A minibinder against a SAM-dependent methyltransferase

The target was a SAM-dependent methyltransferase from Betaproteobacteria: MITTTIAELQSALRLLANDIAVSVPWDALHKWAGSNPLAVEHYAQLQGLWNEVWWEANRATPAPAVYLYHGSAKLTLVRESTLDDPPAVALQDLACISVPQ

The starting design was a minibinder of 65 residues: SKERRELERMLEDIYERVVRKYGLSPEQQEALERLQEKVLERALRSGKPRRVVENFMGLLLYPPQ

Predicted structure:
């Protein structure tokens, strides 16, 4: 059962809003984006979705940073943590490349 | 150092491929350069510096073409 809908991606992001990490298979991301590999602009769209999901439950605070690990089968998203060094690449870093301000 | 130069060469290759692939504007290129400086600094302090750079490459170019 594979889904490419925005609703499935939003469901994964809702899990991330309540946990420190979530993994999304590349197959699901490619079907959502309509491309393989993801284009740079898709990271900006993903950042926007994260902001929306965060604000659904956390209207008083800006969305925390999300960091990215590239795996062969999946993309792993990790919320900002006060305990450890974050990975080098945040979702915001990639989003800024695709949509300069 | 030899390790730094190797990482810089990897990042230069990634930079050229990303700019060409996406047709980045000057502002986008500046953002990429800033990100790559962060990636280099993190890799140099990592126990697995090539893995840090490969993670970055994968996010932008996977699969490489």
């Amino acid at each position: 059962m594979i889904t490419t809908t925005i609703a499935e991606l939003q469901s994964a992001l809702r899990l991330l809003a309540n946990d420190i990490a979530v993994s999304v298979p590349w197959d699901a991301l490619h079907k959502w984006a309509g491309s393989n590999p993801l284009a740079v602009e898709h990271y900006a769209q993903l950042q926007g979705l994260w902001n929306e999901v965060w604000w659904e439950a956390n209207r008083a605070t800006p969305a925390p940073a999300v960091y990215l690990y590239h795996g062969s089968a999946k993309l792993t998203l990790v919320r900002e943590s006060t305990l450890d060094d974050p990975p080098a690449v945040a979702l915001q870093d990639l989003a800024c490349i695709s949509v300069p301000q | 150092s030899k390790e730094r130069r190797e990482l810089e060469r990897m990042l230069e290759d990634i930079y050229e491929r990303v700019v060409r692939k996406y047709g980045l504007s000057p502002e986008q290129q500046e953002a990429l350069e800033r990100l790559q400086e962060k990636v280099l600094e993190r890799a140099l302090r990592s126990g697995k510096p090539r893995r840090v750079v490969e993670n970055f490459m994968g996010l932008l170019l996977y699969p490489p073409q």

The site centred on a largely nonpolar patch formed by target Val89, Leu94 and Ile97, against which the binder laid its second and third helices. Nearby, binder Lys38 formed a salt bridge with target Asp93, while binder Tyr22, Gln28 and Asn55 hydrogen-bonded to the target's backbone. No experiment stands behind the structures or binding outcomes described here; all are computed predictions. Each mutant was made from the best design so far, called the reference, and compared with it.

Pro64Gly was predicted to be an affinity-enhancing change. The proline, in the binder's tail, had no steady partner, whereas glycine grazed target Trp26 and His30. Binder Pro63 gained packing against target Trp26 and a backbone hydrogen bond with target Leu38, and the backbone of binder Tyr62 bonded to target His70, although binder Glu27 left target Pro100. A more flexible tail probably settled better onto the surface. This mutant became the reference.

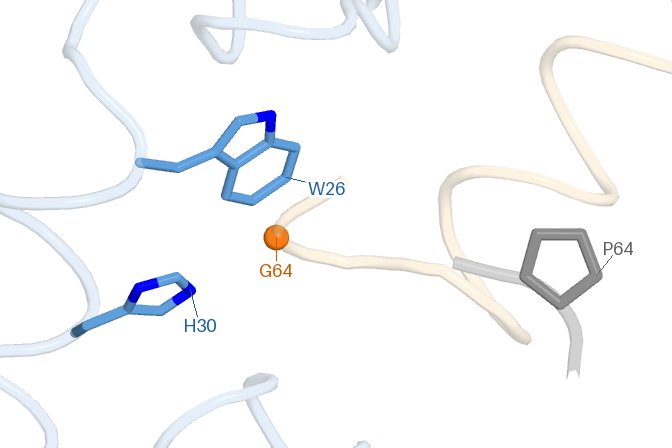
Pro64Gly beside target Trp26 and His30, with the old side chain in gray, the new residue in orange and target residues in blue. These views use one predicted model apiece and draw its polar contacts as dashes; the text follows the consensus of the predictions, so the two can differ.

The Leu32Arg, Leu35Glu and Arg42Gln form was predicted to grip the target far less tightly. In the reference, these second-helix leucines had rested on target Ile97 and Asp93, respectively, and the arginine had bonded to the backbone of target Pro87. The mutant could not be placed reliably. Charge beside a nonpolar residue and an acid facing an acid were both plausible liabilities.

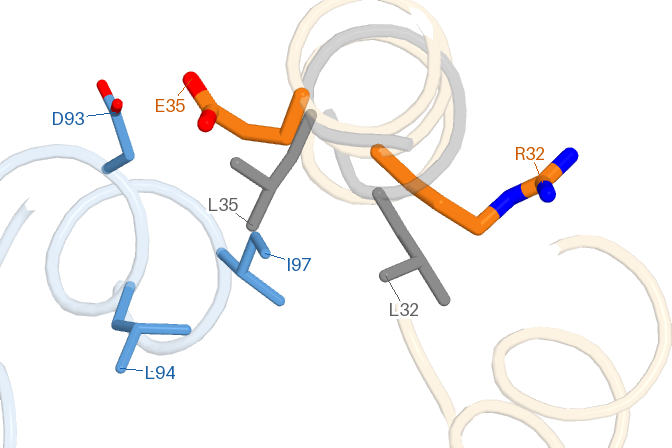
Leu35Glu and Leu32Arg with target Asp93, Leu94 and Ile97.

Val39Ala tended to worsen computed binding. The second-helix valine had leaned on target Ala88, but alanine made no lasting contact, and binder Leu24 also lost its packing on target Ile97. A methyl group was apparently too short to fill the space.

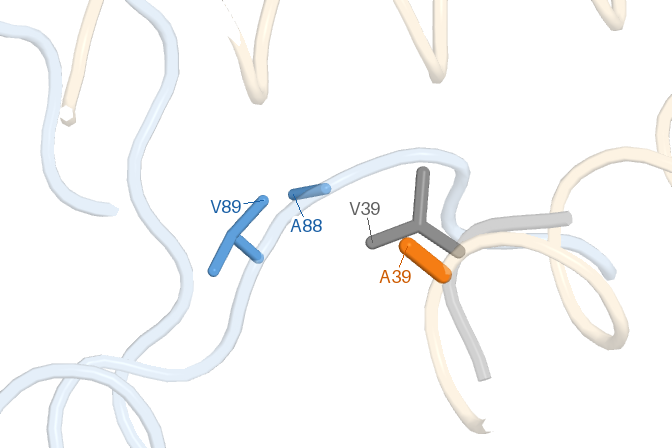
Val39Ala with target Ala88 and Val89.

Ser25Asp left the binder about equally potent in predicted binding. The loop serine had no regular partner, and aspartate only brushed target Pro100, which offered its charge nothing to pair with. The substitution was not kept.

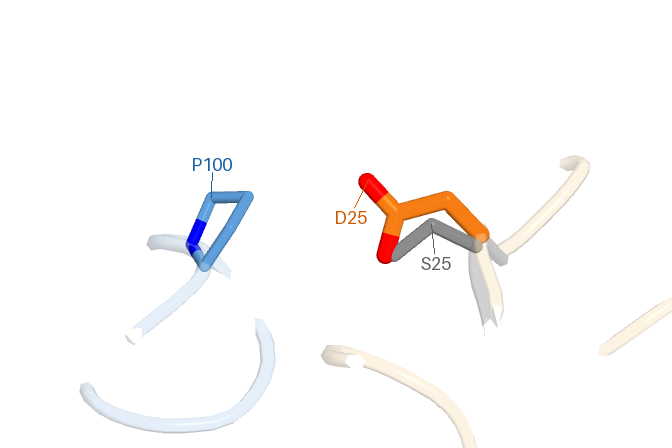
Ser25Asp with target Pro100.

Ala31Lys with Pro63Gly enhanced the modelled affinity. In the second helix, lysine retained alanine's contact with target Ile97 and added a hydrogen bond to the backbone of target Cys96. In the tail, glycine gave up proline's packing on target Trp26, Pro37 and Leu38, but kept the backbone bond with Leu38 and added one to target His30. Elsewhere, binder Leu35 gained packing on target Ile97 and binder Leu59 on target Tyr43, while binder Tyr62 lost its bond to target His70. Either substitution could have supplied the benefit, and both were carried forward.

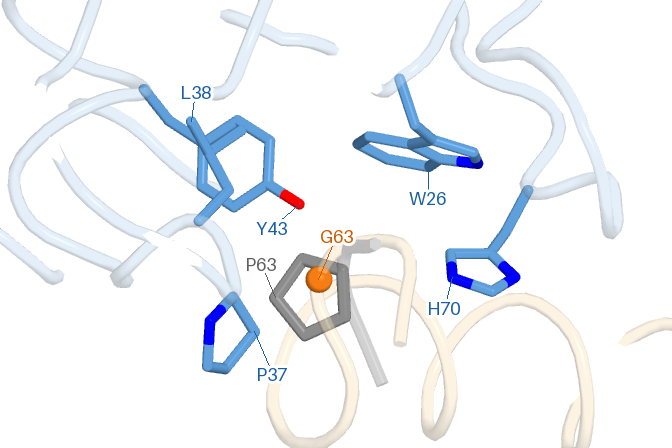
Pro63Gly with target Trp26, Pro37, Leu38, Tyr43 and His70.

The Gly58Arg form was expected to grip the target about as tightly as the reference. In the third helix, glycine's backbone hydrogen bond to target His70 gave way to arginine packing against the same residue, and binder Glu27 reached target Gln101. The exchange seemed an even one, and the reference stood.

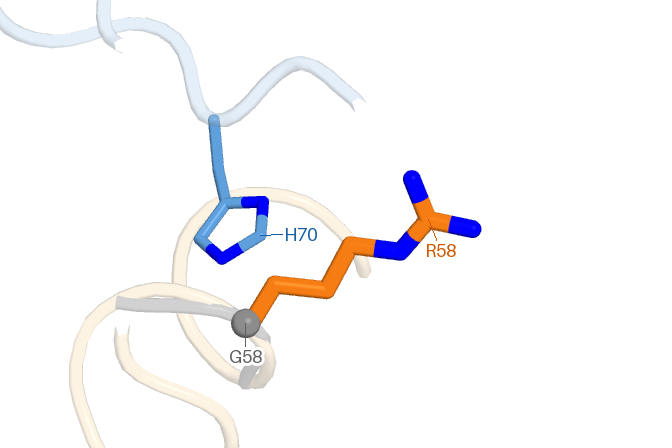
Gly58Arg with target His70.

Leu24Phe improved predicted binding. Leucine, in the loop between the first two helices, had scarcely reached target Ile97, whereas phenylalanine lay against both target Val40 and Ile97. Binder Glu27 also met target Gln101. The larger ring probably bridged a nonpolar gap that leucine could not span, and this mutant became the reference.

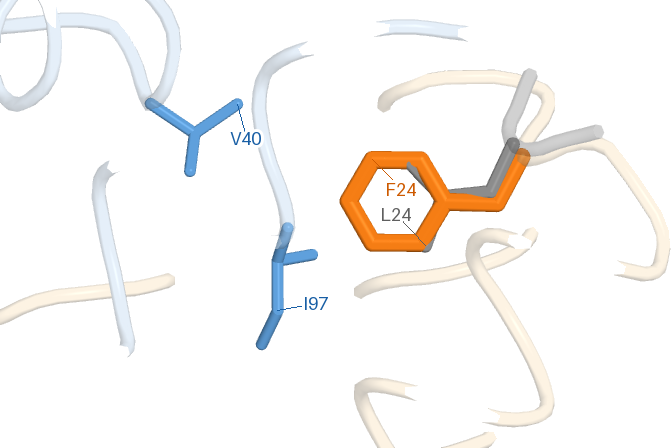
Leu24Phe with target Val40 and Ile97.

Phe24Ile with Val39Thr rendered the binder far less potent in computed binding. Isoleucine held neither of the ring's partners, target Val40 and Ile97, and threonine lost valine's faint contact with target Val89. Binder Leu35 also came away from target Ile97. Removal of the ring was a likely cause, although the polar threonine may have contributed.

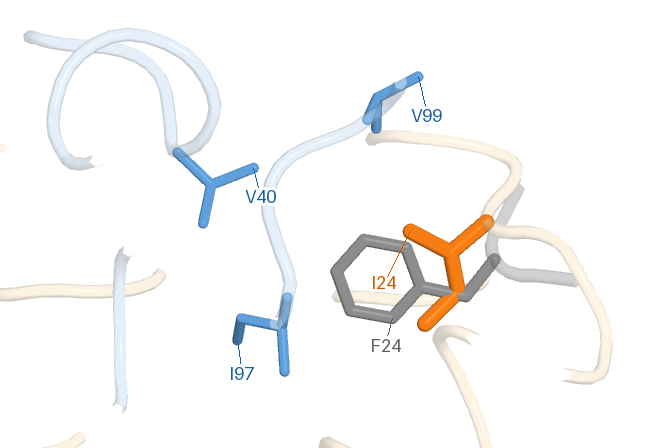
Phe24Ile with target Val40, Ile97 and Val99.

The combination of Gln28Asn, Lys31Arg and Leu35Ile, all in the second helix, was predicted to reduce affinity. Asparagine kept the bond to the backbone of target Ile97 but, being shorter, missed target Pro100. Arginine still bonded to target Cys96 without packing against it, and isoleucine retained leucine's partners. Binder Leu32 parted from target Ile97, and binder Gln65 from target Pro37. These conservative changes seemed to loosen the fit, though none was tested alone.

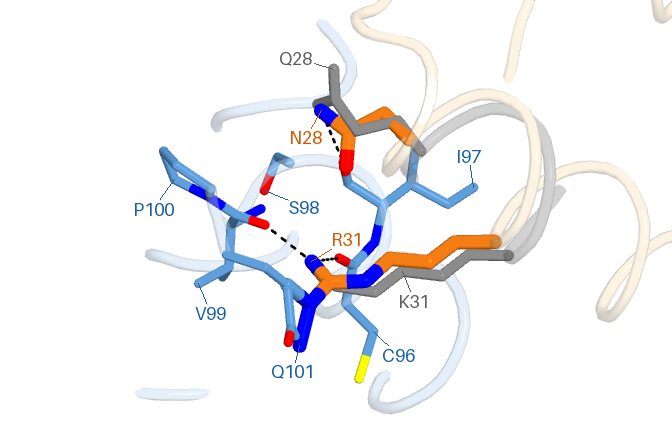
Lys31Arg and Gln28Asn with the target segment from Cys96 to Gln101.

The Leu35Pro and Val52Thr form gripped the target far less tightly in the prediction. Proline met target Cys96 in place of Asp93 and Ile97, while the light contact at third-helix position 52 moved from target Pro86 to Pro87, Ala88 and Val89. The whole binder shifted, finding some new contacts but separating its Phe24 from target Val40 and breaking the bond from its Gln28 to target Ile97. Proline, which lacks a backbone amide hydrogen, may have distorted the second helix.

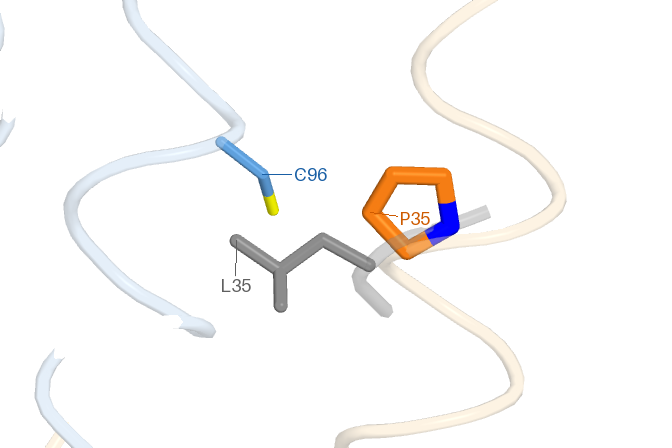
Leu35Pro with target Cys96.

Gly58Arg, now made in the reference carrying Phe24, tended to leave computed binding alone. Packing against target His70 again replaced the backbone hydrogen bond to it, and the reference was unchanged.

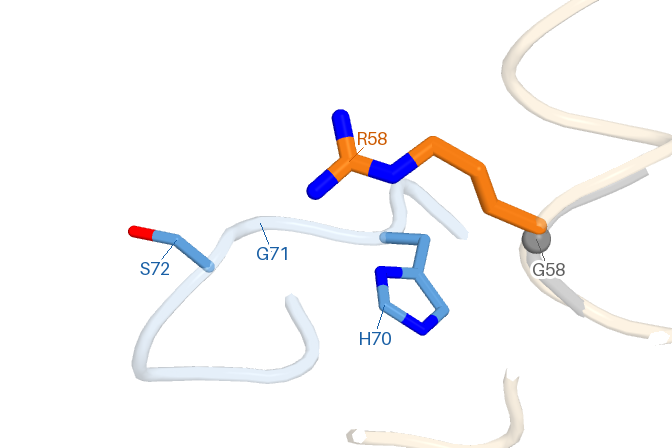
Gly58Arg with target His70, Gly71 and Ser72.

Gln28Glu with Leu59Ala was predicted to render the binder far less potent at binding. The glutamine had bonded to the backbone of target Ile97 and rested on target Pro100, while the third-helix leucine had nestled among target Tyr43, Leu68, His70, Val89 and Leu94. No dependable arrangement of the complex emerged for the mutant. Alanine presumably left that pocket mostly empty, and glutamate, unlike glutamine, had no side-chain hydrogen to donate to a backbone carbonyl, so either could have been responsible.

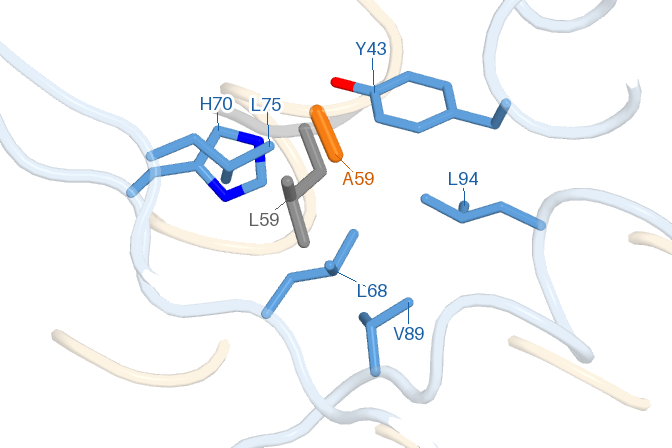
Leu59Ala with target Tyr43, Leu68, His70, Leu75, Val89 and Leu94.

Gly58Val was a strongly affinity-reducing change in the modelled complex. Like arginine, valine traded glycine's hydrogen bond for packing on target His70, so that exchange alone could hardly explain the result. Here, however, binder Gly64 lost its own backbone bond to target His70, and binder Leu32 left target Ile97. Valine branches close to the backbone and may have crowded a spot from which arginine could bend away.

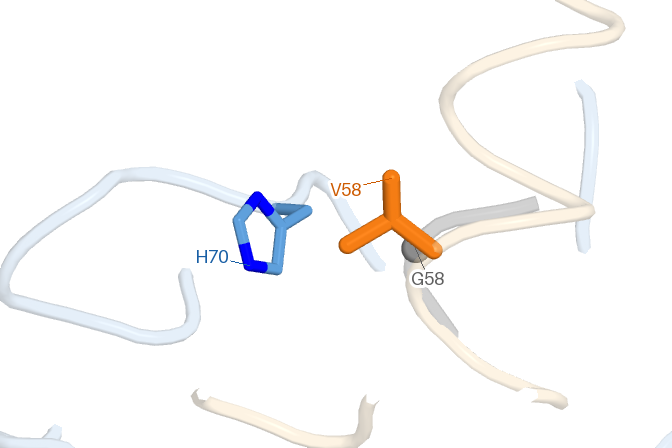
Gly58Val with target His70.

The Phe24Asn form was expected to hold the target far less tightly. Where the ring had spanned target Val40 and Ile97, asparagine only skimmed Ile97. Binder Gln28 also lost its packing on target Pro100, and binder Leu35 on target Ile97. Taken with the leucine and isoleucine variants, this suggested that the loop position needed a large nonpolar side chain, which may also have steadied the neighbouring helix.

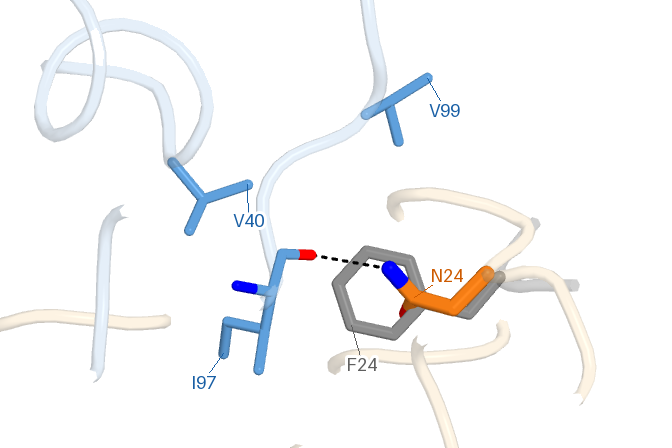
Phe24Asn with target Val40, Ile97 and Val99.

Gln28Met, Asn55His and Leu59Phe together greatly worsened predicted binding. In the reference, the glutamine had bonded to the backbone of target Ile97, the third-helix asparagine to that of target Leu68 and His70, and the leucine had filled the adjoining pocket. The mutant's position on the target was too uncertain to assign contacts. Methionine could not reproduce the amide's hydrogen bond, histidine may have lacked the geometry for asparagine's, and phenylalanine may have overfilled the pocket, but their effects could not be separated.

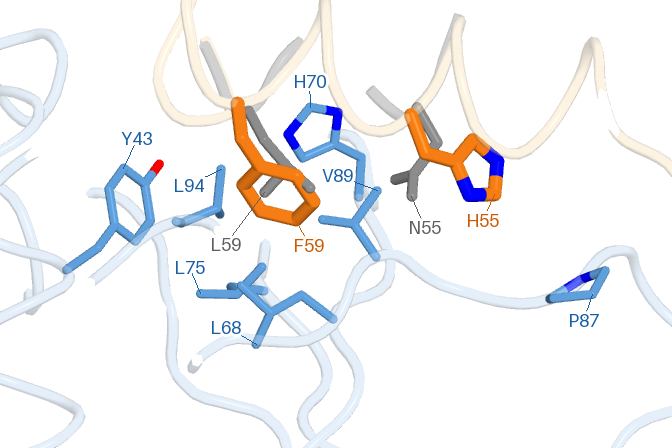
Leu59Phe and Asn55His with target Tyr43, Leu68, His70, Val89 and Leu94.

Leu60Glu made the binder far less potent in computed binding. The third-helix leucine had lain against target Leu94, whereas glutamate met target Pro37 instead. Binder Tyr22 lost both its packing and its hydrogen bond with target Val40, and binder Gln28 left target Pro100. A carboxylate is costly to bury, and its turning away from the nonpolar patch probably disturbed the surrounding fit.

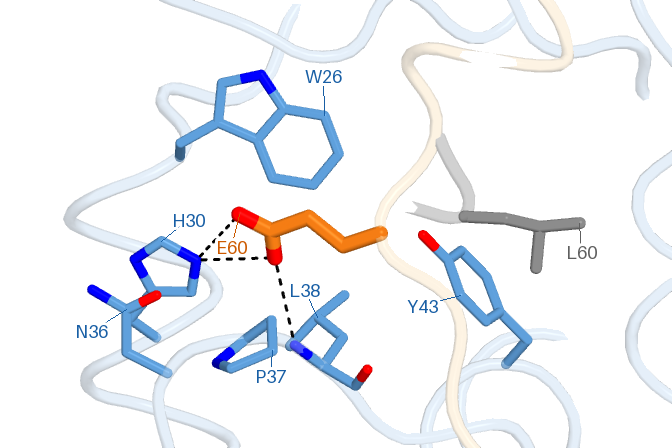
Leu60Glu with target Trp26, His30, Asn36, Pro37, Leu38 and Tyr43.

The combination of Glu30Arg, Phe56Leu and Gly58Arg was predicted to enhance affinity. Position 30, in the binder's second helix, had no consistent target partner before or after. In the third helix, leucine took over phenylalanine's packing on target Val89, and arginine again lay against target His70 in place of glycine's hydrogen bond. These contacts did not explain the gain. Since Gly58Arg alone had been neutral, the benefit probably required one or both of the other substitutions. All three were carried forward.

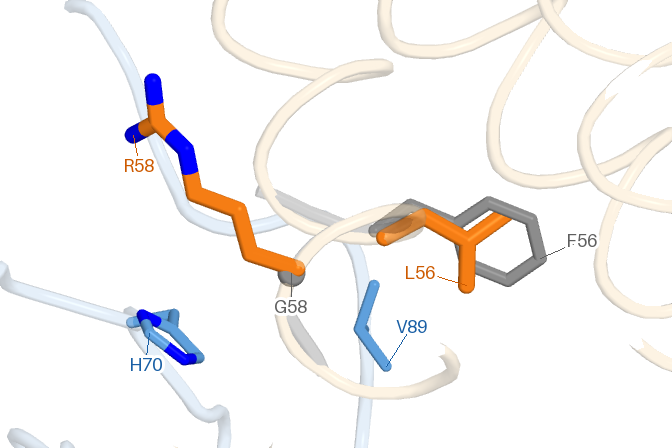
Phe56Leu and Gly58Arg with target His70 and Val89.

The Leu35Ile and Leu59Ala form had a far weaker predicted grip. Isoleucine preserved the contacts with target Asp93 and Ile97. Alanine kept the backbone hydrogen bond to target Tyr43 and still touched target His70, but lost the packing on target Tyr43, Leu68, Val89 and Leu94. Binder Gln28 also withdrew from target Ser98, Val99 and Pro100. The vacated pocket was the likelier cause, although isoleucine had appeared in an earlier unfavourable mutant and could not be excluded.

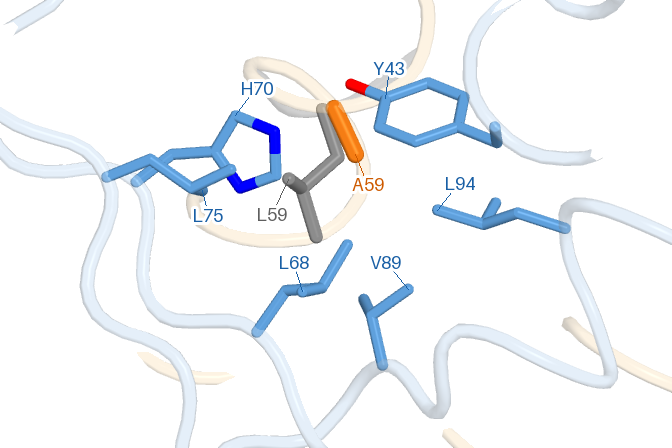
Leu59Ala with target Tyr43, Leu68, His70, Leu75, Val89 and Leu94.

The best design overall carried Leu24Phe, Glu30Arg, Ala31Lys, Phe56Leu, Gly58Arg, Pro63Gly and Pro64Gly. It was predicted to bind far better than the starting design, with a confidently modelled interface. Its sequence was: SKERRELERMLEDIYERVVRKYGFSPEQQRKLERLQEKVLERALRSGKPRRVVENLMRLLLYGGQ

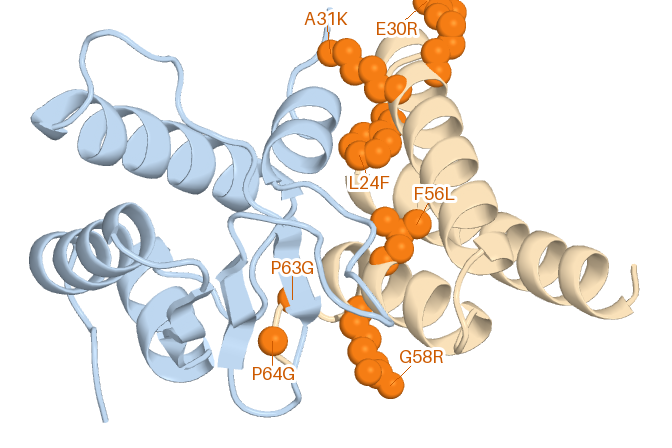
The final complex, with the target in pale blue, the binder in pale orange and the side chains that differ from the start as orange spheres.

The predictions favoured, above all, well-fitted nonpolar side chains over the target's nonpolar patch. On the binder, this meant leucine at 59 in the pocket lined by target Tyr43, Leu68, His70, Val89 and Leu94, and an aromatic ring at 24 spanning target Val40 and Ile97. Binder leucines at 32, 35, 56 and 60 completed the cover, and valine was preferred to alanine at 39.

Around this core, the favoured design had polar side chains reaching the target's backbone, namely binder Tyr22, Gln28, Lys31 and Asn55, and retained the salt bridge from binder Lys38 to target Asp93, though none of these was tested alone. Glycines at binder positions 63 and 64 appeared to let the tail form backbone hydrogen bonds. The predictions argued against a small polar residue at binder position 24, an acid at 60 and valine at 58, where glycine and arginine were both tolerated. On the less direct evidence of combined substitutions, they also disfavoured charges at 32 and 35, proline within the second helix, replacing the amides at 28 and 55, and either shrinking or enlarging the leucine at 59.